This site on HypA, a bacterial hydrogenase maturation factor, poses a mixed chemical problem. Nonpolar proline, phenylalanine and leucine side chains on its loops share the surface with a methionine, histidines, a glutamine and a positively charged arginine. A binder has to cover the greasy parts while leaving the polar groups with suitable partners or access to water. Every structure and outcome described here is a structural model's prediction, plausible but untested by experiment.

Target sequence: MHEFSICRDILAAALEEYRALDPAPKRLKAVRVVAGGMHQIIPEYLATAYGILSRDTPAAGSKLDLVIKPVTGRCRECGWEGEIVPPFFQCAACGALAIDLMQGRELYLDRLEVEDHEHERDQGL

Starting nanobody (VHH): EVQLVESGGGLVQAGESLRLSCAASGSTSSIFLMGWYRQPPGKQREGVAAIYSFGRTYYAESVKGRFAISKANAKNTVYLQMNSLRPEDTAVYYCKVESTFGDYWGQGTQVTVSS

A model of the two together, with the target as the first chain:
Amino acid sequence: MHEFSICRDILAAALEEYRALDPAPKRLKAVRVVAGGMHQIIPEYLATAYGILSRDTPAAGSKLDLVIKPVTGRCRECGWEGEIVPPFFQCAACGALAIDLMQGRELYLDRLEVEDHEHERDQGL
Amino acid sequence: EVQLVESGGGLVQAGESLRLSCAASGSTSSIFLMGWYRQPPGKQREGVAAIYSFGRTYYAESVKGRFAISKANAKNTVYLQMNSLRPEDTAVYYCKVESTFGDYWGQGTQVTVSS
């Protein structure tokens, strides 16, 4: 499934970044993903995939924050810029199929949100 | 890099059918949208049909119910089944793919529908 495959790749990248943090955080709280509209990600499907795939990992119980970027472009013929409705990239001003996509292909891990260690030896005793 | 090879064009009579094929090769794992465009004589190129890598399809209003887009995932190939062809469908048909690295166009295949 589309959202599962995307989520698997994002989670692998997130866990690699998380494990590389020094000093090691107490826990992973959230993972922010930026996705362009060209990918047609359904947020509920991605959230479901995240809950399933993260269950037996250090990311268990963390949130997935999805930011969807609109598909935007610039017409090479007339210079119009604006939001484009995929899949046919046609200029809204002049009708040309000469659109350079400016935004909408993105798919990346944007950031991690972590909780730092408290001084647990001092606090729990 | 993606390379596209189109085939299946030709001369047919109105009411007949054709099937176009477009095979993608190279860096195909990054492709997320494949489609067909056409350029009628003396007109601008226009969108015809598209299919996302996950099977969702789109059609221009002029071809809905007559044309069907499909794909064979194992072959990285997209097809356009064109039924009930009309003289107005005469055009050079182009395959296009969208990938994370940019878009790629085929060379085009001529479809001519005589009355």

Residues are numbered sequentially along each chain, with no antibody numbering scheme. Each variant is made from, and compared with, the best design so far, called the parent.

## F32Y+T100L

Claim: the F32Y+T100L variant is a better binder than the starting design. Agree or disagree?

Prediction: Disagree; it is expected to bind worse. In the parent, Phe32 of CDR1 rests against the target's Met38 and His39, while Thr100 of CDR3 only grazes target His39 and Arg105. The variant cannot be placed reliably on HypA, so contacts cannot explain the loss. Neither change is kept.

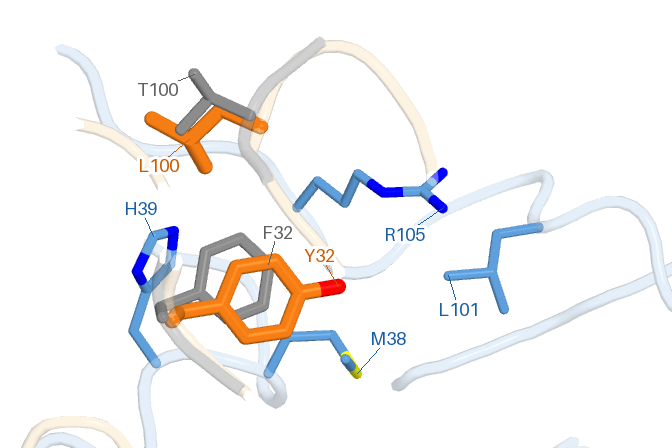
F32Y+T100L laid onto the parent's pose, with old side chains in gray, new ones in orange, and target Met38, His39, Leu101 and Arg105 in blue. In every panel, a dashed line is a polar contact in that particular model; some don't hold up in repeat predictions, and the text doesn't count them.

## L33F

Is the L33F variant a gain, a loss, or neutral for binding?

Prediction: A gain. Leu33 in CDR1 touches only the target's Pro87, whereas phenylalanine also reaches its Met38 and Phe89. The broader ring probably fills this nonpolar patch more completely. A salt bridge also appears between binder Asp103 and target Arg76. This variant becomes the parent.

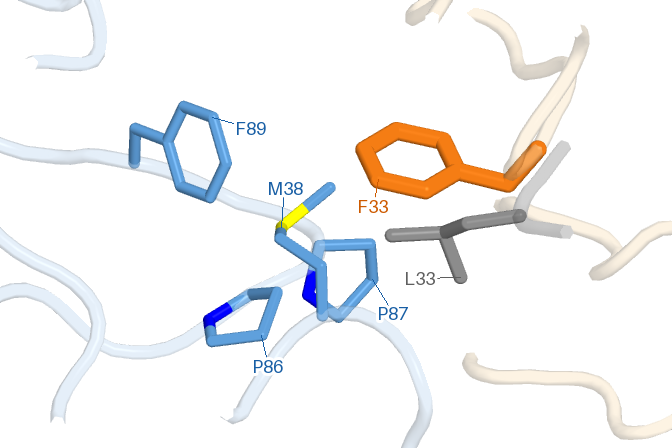
L33F with target Met38, Pro86, Pro87 and Phe89.

## S99H

Is S99H expected to enhance or reduce affinity?

Prediction: Neither. Ser99 in CDR3 hydrogen-bonds through its backbone to the target's Arg105. Histidine keeps only a glancing contact there, and binder Glu98 comes away from target Phe89. The contacts do not show why these losses cost so little. Serine stays.

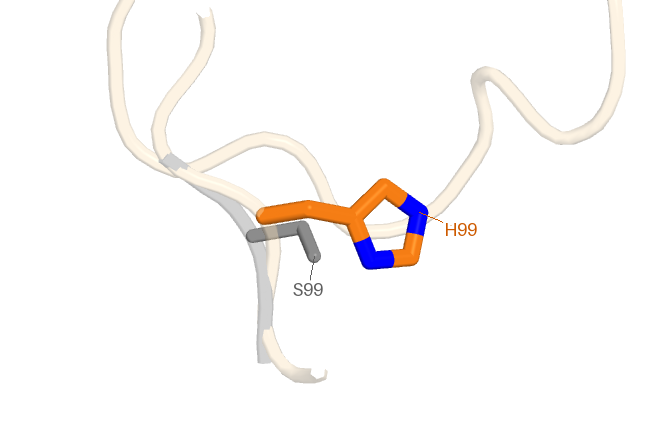
S99H, with no target residue near enough to be drawn.

## F32L

Where does the F32L variant land relative to the parent?

Prediction: Below it. The binder's Phe32 now lies against target Met38, His39 and Arg105, and leucine retains only Met38. The salt bridge from binder Asp103 to target Arg76 also goes. A flat ring probably suits the planar histidine and arginine groups better than a shorter, branched chain does. Phe32 is retained.

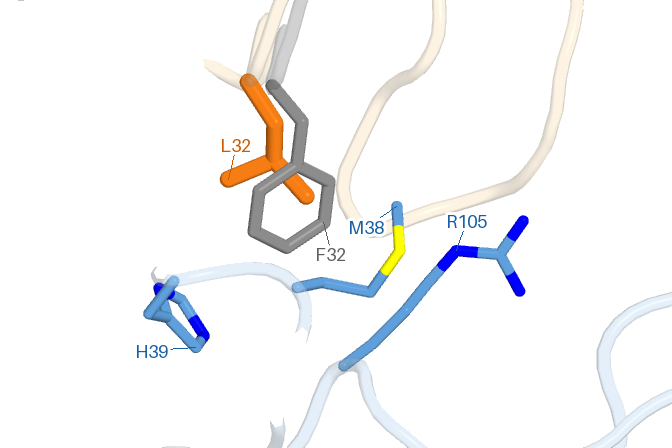
F32L with target Met38, His39 and Arg105.

## F54W+E98D

Does F54W+E98D improve recognition of the target?

Prediction: Yes, modelled recognition improves. In CDR2, Phe54 touches target His2 and Gln40; tryptophan extends to His39 and adds a hydrogen bond to Gln40, plausibly because it offers both a larger ring system and an NH donor. Binder Arg56 also settles against that glutamine.

In CDR3, the shorter Asp98 keeps the salt bridge to target Arg105 but gives up target Phe89. Binder Ala50 and Asp103 lose target Phe88 and Arg76, respectively. This variant alone cannot divide the credit between its changes, and both are carried forward.

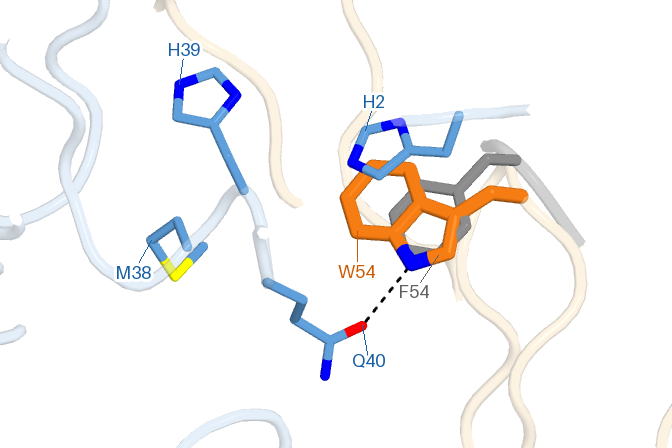
F54W with target His2, Met38, His39 and Gln40.

## G102Y

Claim: the G102Y variant binds better than the parent. Agree or disagree?

Prediction: Disagree; it is expected to bind far worse. Gly102 in CDR3 just brushes target Arg105, and tyrosine finds no lasting partner. Binder Thr100 gains a backbone hydrogen bond to that arginine, but binder Trp54 loses its bond to target Gln40. The loop may depend on glycine's small size or flexibility. Gly102 stays.

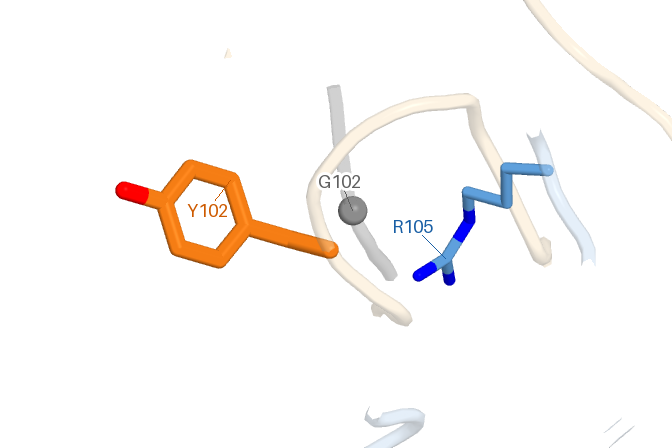
G102Y with target Arg105.

## F33Y

Which label fits the binding of the F33Y variant: gain, loss, or neutral?

Prediction: Loss. Tyrosine at this CDR1 position keeps target Met38 and Pro87 and adds a hydrogen bond to the proline's backbone, but loses target Phe89. Binder Ala50 regains target Phe88. The new bond may not repay the cost of putting a hydroxyl in nonpolar surroundings. The change is dropped.

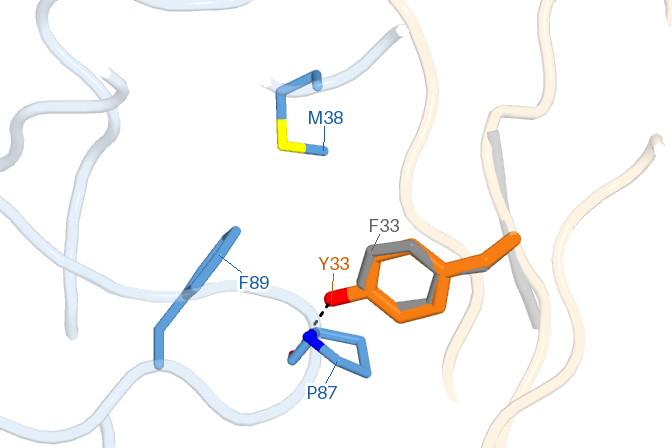
F33Y with target Met38, Pro87 and Phe89.

## F33K

Is F33K expected to be affinity-enhancing or affinity-reducing?

Prediction: Strongly reducing. The parent's Phe33 sits among target Met38, Pro87 and Phe89. With lysine, no dependable binding arrangement emerges, so its contacts are unknown. A charged, flexible chain is presumably a poor match for that greasy patch. The parent stands.

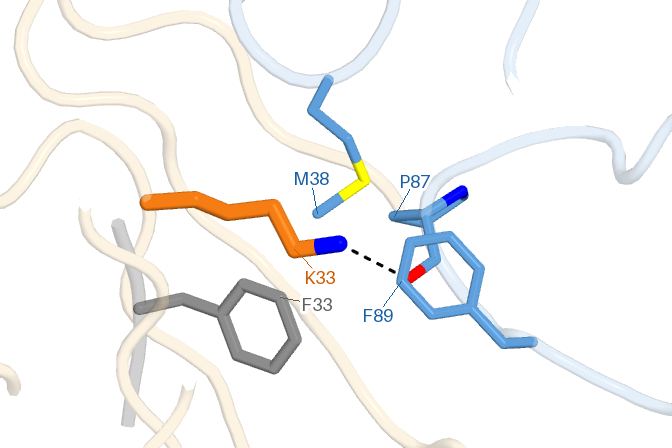
F33K with target Met38, Pro87 and Phe89.

## Y58W

Where does the Y58W variant fall compared with the parent?

Prediction: Below it. Tyr58 in CDR2 leans on target Pro87 and hydrogen-bonds to target Gln40. Tryptophan keeps the proline and adds target Phe88, but forfeits the bond. Binder Arg56 also stops resting against the glutamine, although binder Tyr52 picks up a bond to it. The original hydroxyl seems to matter more than extra ring area, and Tyr58 stays.

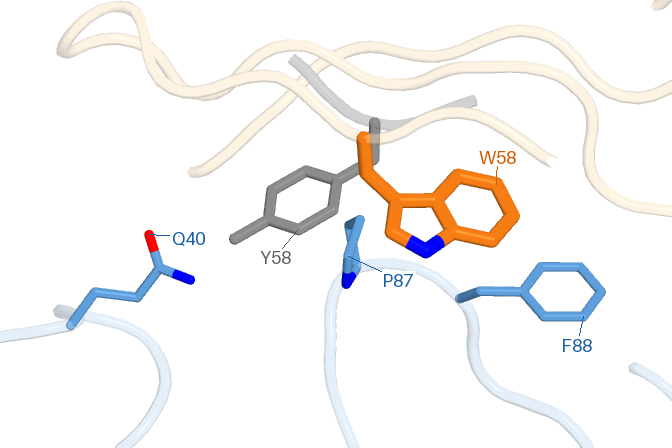
Y58W with target Gln40, Pro87 and Phe88.

## R56K+G102M

Does R56K+G102M confer better recognition of HypA?

Prediction: No, computed recognition worsens. Lysine keeps the hydrogen bond that Arg56 of CDR2 makes to target Gln40, but no longer nestles against it. Met102 in CDR3, like glycine, hardly reaches target Arg105. Binder Trp54 loses its bond to the glutamine, and binder Asp98 its salt bridge to the arginine. Either change could be responsible, and neither is kept.

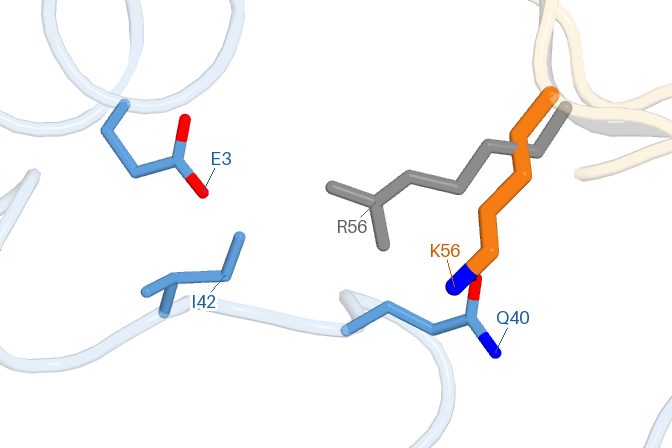
R56K with target Glu3, Gln40 and Ile42.

## W54Y

Claim: the W54Y variant is a better binder than the parent. Agree or disagree?

Prediction: Disagree; predicted binding is far worse. Tyrosine in this CDR2 position still touches target His2 and hydrogen-bonds to target Gln40, but lacks tryptophan's close fit against target His39 and Gln40. Binder Arg56 loosens from the glutamine and binder Asp98 loses its salt bridge, while contacts form elsewhere with target Pro86 and Phe88. Tryptophan's breadth appears to matter beyond its hydrogen bond, and it stays.

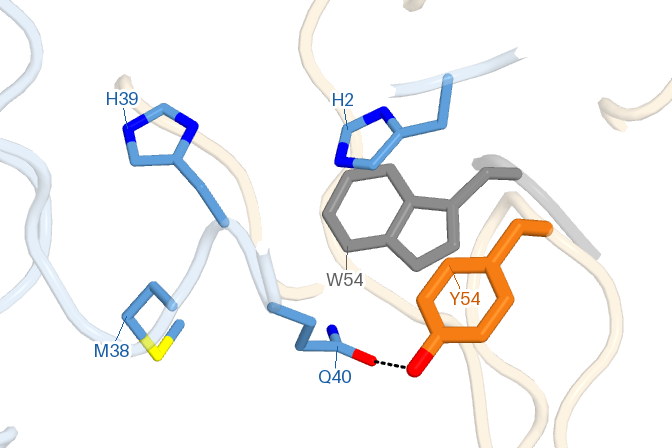
W54Y with target His2, Met38, His39 and Gln40.

## F32Y+W54Y

For binding, does F32Y+W54Y count as a gain, a loss, or neutral?

Prediction: A large loss. Tyr32 in CDR1 preserves phenylalanine's contacts with target Met38, His39 and Arg105. Tyr54 in CDR2 holds only target His2, giving up His39 and Gln40. Since W54Y is very costly alone, it could account for the result, leaving the effect of F32Y unclear. Both are discarded.

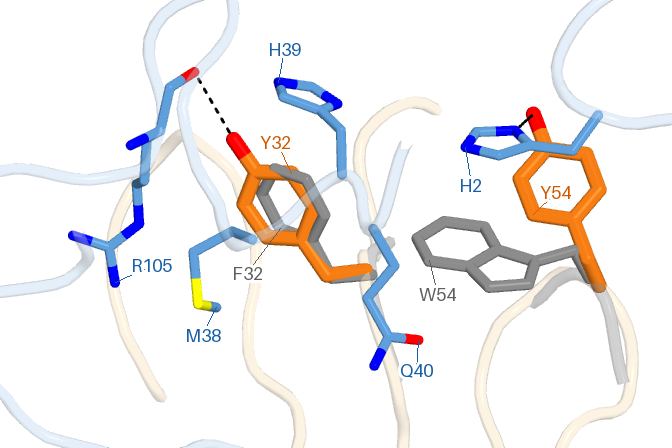
F32Y+W54Y with target His2, Met38, His39, Gln40 and Arg105.

## D103L

Is D103L expected to raise or lower affinity?

Prediction: It is expected to lower it. Asp103 in CDR3 only skims target Arg105, whereas leucine meets target Phe89, and binder Ala50 regains target Phe88. These added contacts do not explain the decline, though removing a negative charge near the arginine may contribute. Asp103 remains.

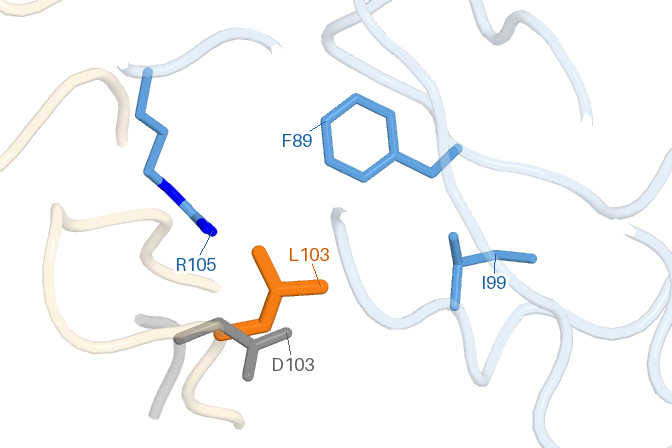
D103L with target Phe89, Ile99 and Arg105.

## Y52F

Where does the Y52F variant land relative to the parent?

Prediction: Above it. Tyr52 in CDR2 lies against target Gln40; phenylalanine keeps that contact and adds target Pro86 and Pro87. Binder Tyr58 also reaches target Phe88. Shedding the hydroxyl probably lets the ring settle onto the nonpolar prolines. This variant is the new parent.

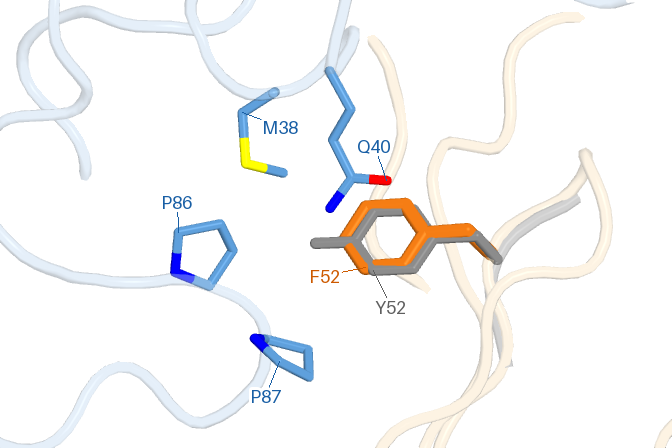
Y52F with target Met38, Gln40, Pro86 and Pro87.

## D98K

Does D98K improve recognition of the target?

Prediction: No, modelled recognition worsens sharply. Asp98 in CDR3 forms a salt bridge with target Arg105. Lysine instead touches the target's Phe89 and Leu101 and bonds to the backbone of its Ile99. Binder Phe32 and Phe33 lose target His39 and Met38, respectively, while binder Tyr37 and Arg56 find new polar partners. Repulsion between like charges probably shifts the interface. Asp98 stays.

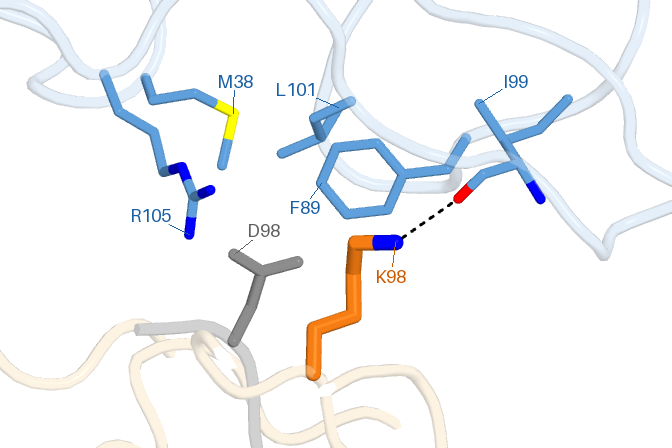
D98K with target Met38, Phe89, Ile99, Leu101 and Arg105.

## F32Y+F52E

Claim: the F32Y+F52E variant binds better than the parent. Agree or disagree?

Prediction: Disagree; it is expected to bind much worse. Tyr32 in CDR1 again keeps phenylalanine's partners. Glu52 in CDR2 retains target Gln40 but leaves Pro86 and Pro87, and binder Trp54 trades target His39 and Gln40 for a hydrogen bond to His2. A charge beside the prolines is the likelier cause, though it is not tested alone. Neither change is adopted.

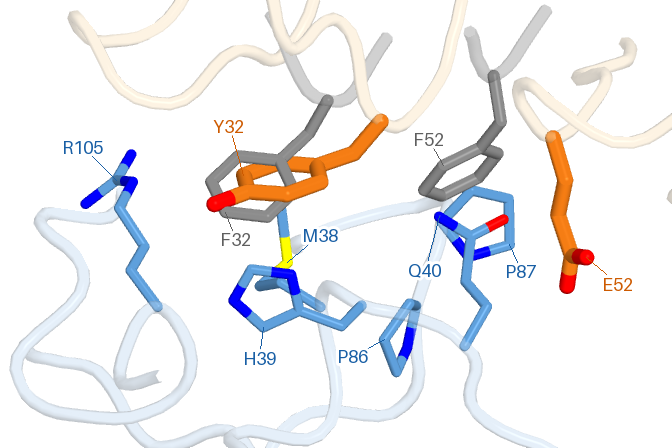
F32Y+F52E with target Met38, His39, Gln40, Pro86, Pro87 and Arg105.

## Y59F

Is the Y59F variant a binding gain, a loss, or neutral?

Prediction: Neutral. Either ring at this CDR2 position makes only marginal contact with target Phe88, so the hydroxyl seems to have little role at the interface. The parent keeps Tyr59.

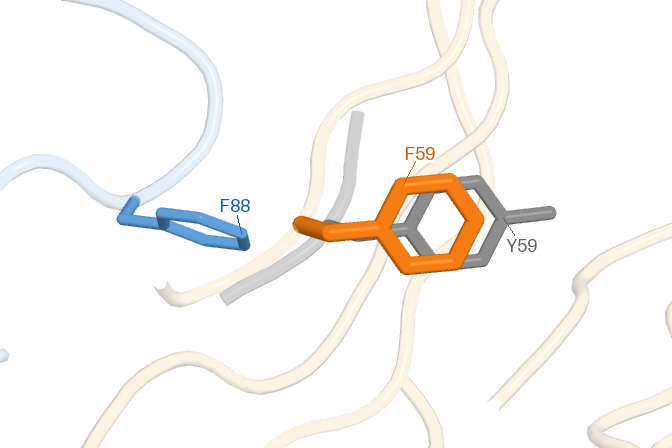
Y59F with target Phe88.

## W54F+S99G

Is W54F+S99G expected to enhance or reduce affinity?

Prediction: It is expected to reduce it. Trp54 in CDR2 now spans target His2, Met38, His39 and Gln40 and hydrogen-bonds to the last, while phenylalanine reaches only His2. Gly99 in CDR3 preserves serine's backbone bond to target Arg105. The smaller ring is the likelier cause, although a more flexible loop could contribute. Both changes are dropped.

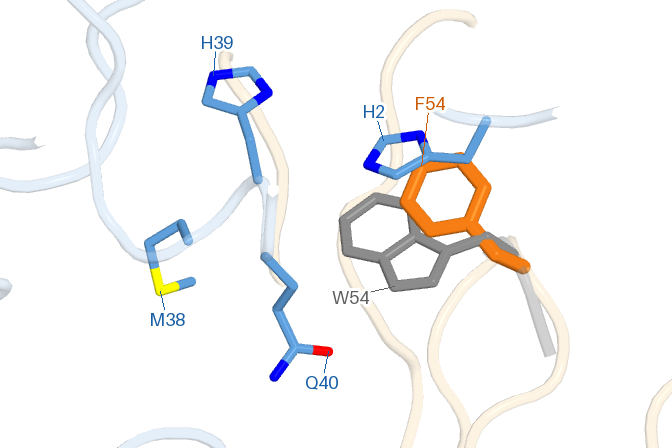
W54F with target His2, Met38, His39 and Gln40.

## Which design comes out best?

The best design carries L33F+Y52F+F54W+E98D. It is predicted to bind far better than the starting nanobody, and its interface is modelled with confidence.

Final sequence: EVQLVESGGGLVQAGESLRLSCAASGSTSSIFFMGWYRQPPGKQREGVAAIFSWGRTYYAESVKGRFAISKANAKNTVYLQMNSLRPEDTAVYYCKVDSTFGDYWGQGTQVTVSS

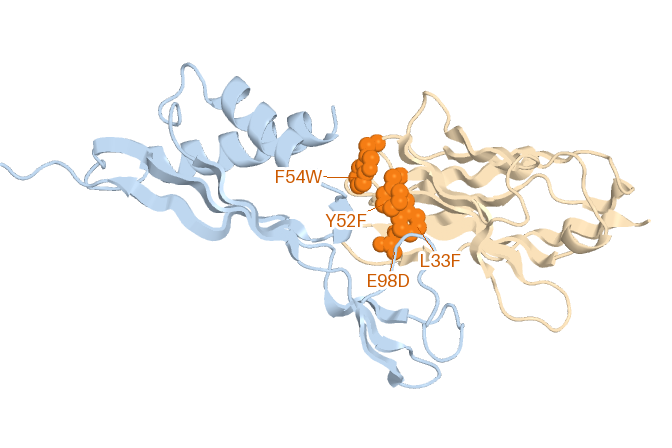
The whole final complex, with the target in pale blue, the binder in pale orange, and side chains that differ from the start as orange spheres.

## What does this target want from a binder?

The predictions favor plain aromatic rings over the target's nonpolar surface. Binder Phe33 covers target Met38, Pro87 and Phe89, and binder Phe52 covers target Pro86 and Pro87; tyrosine does worse at both positions. Binder Phe32 spreads across target Met38, His39 and Arg105 as leucine does not. Framework Tyr37 and Arg45 meet target Leu97, with the tyrosine also engaging target Pro87 and Phe88, though no variant tests either position.

Around target Gln40, the predictions favor rings that can also hydrogen-bond: a broad tryptophan at binder position 54 and a tyrosine at 58, with Arg56 alongside. Facing target Arg105, they favor an acidic side chain at binder position 98, next to a backbone hydrogen bond from Ser99.

In the binder, the predictions argue against lysine at 33 or 98, a smaller ring at 54, tyrosine in place of Gly102, leucine in place of Asp103, and probably a charge at 52. An added contact or hydrogen bond does not by itself raise predicted affinity, so each change is best judged together with what it displaces.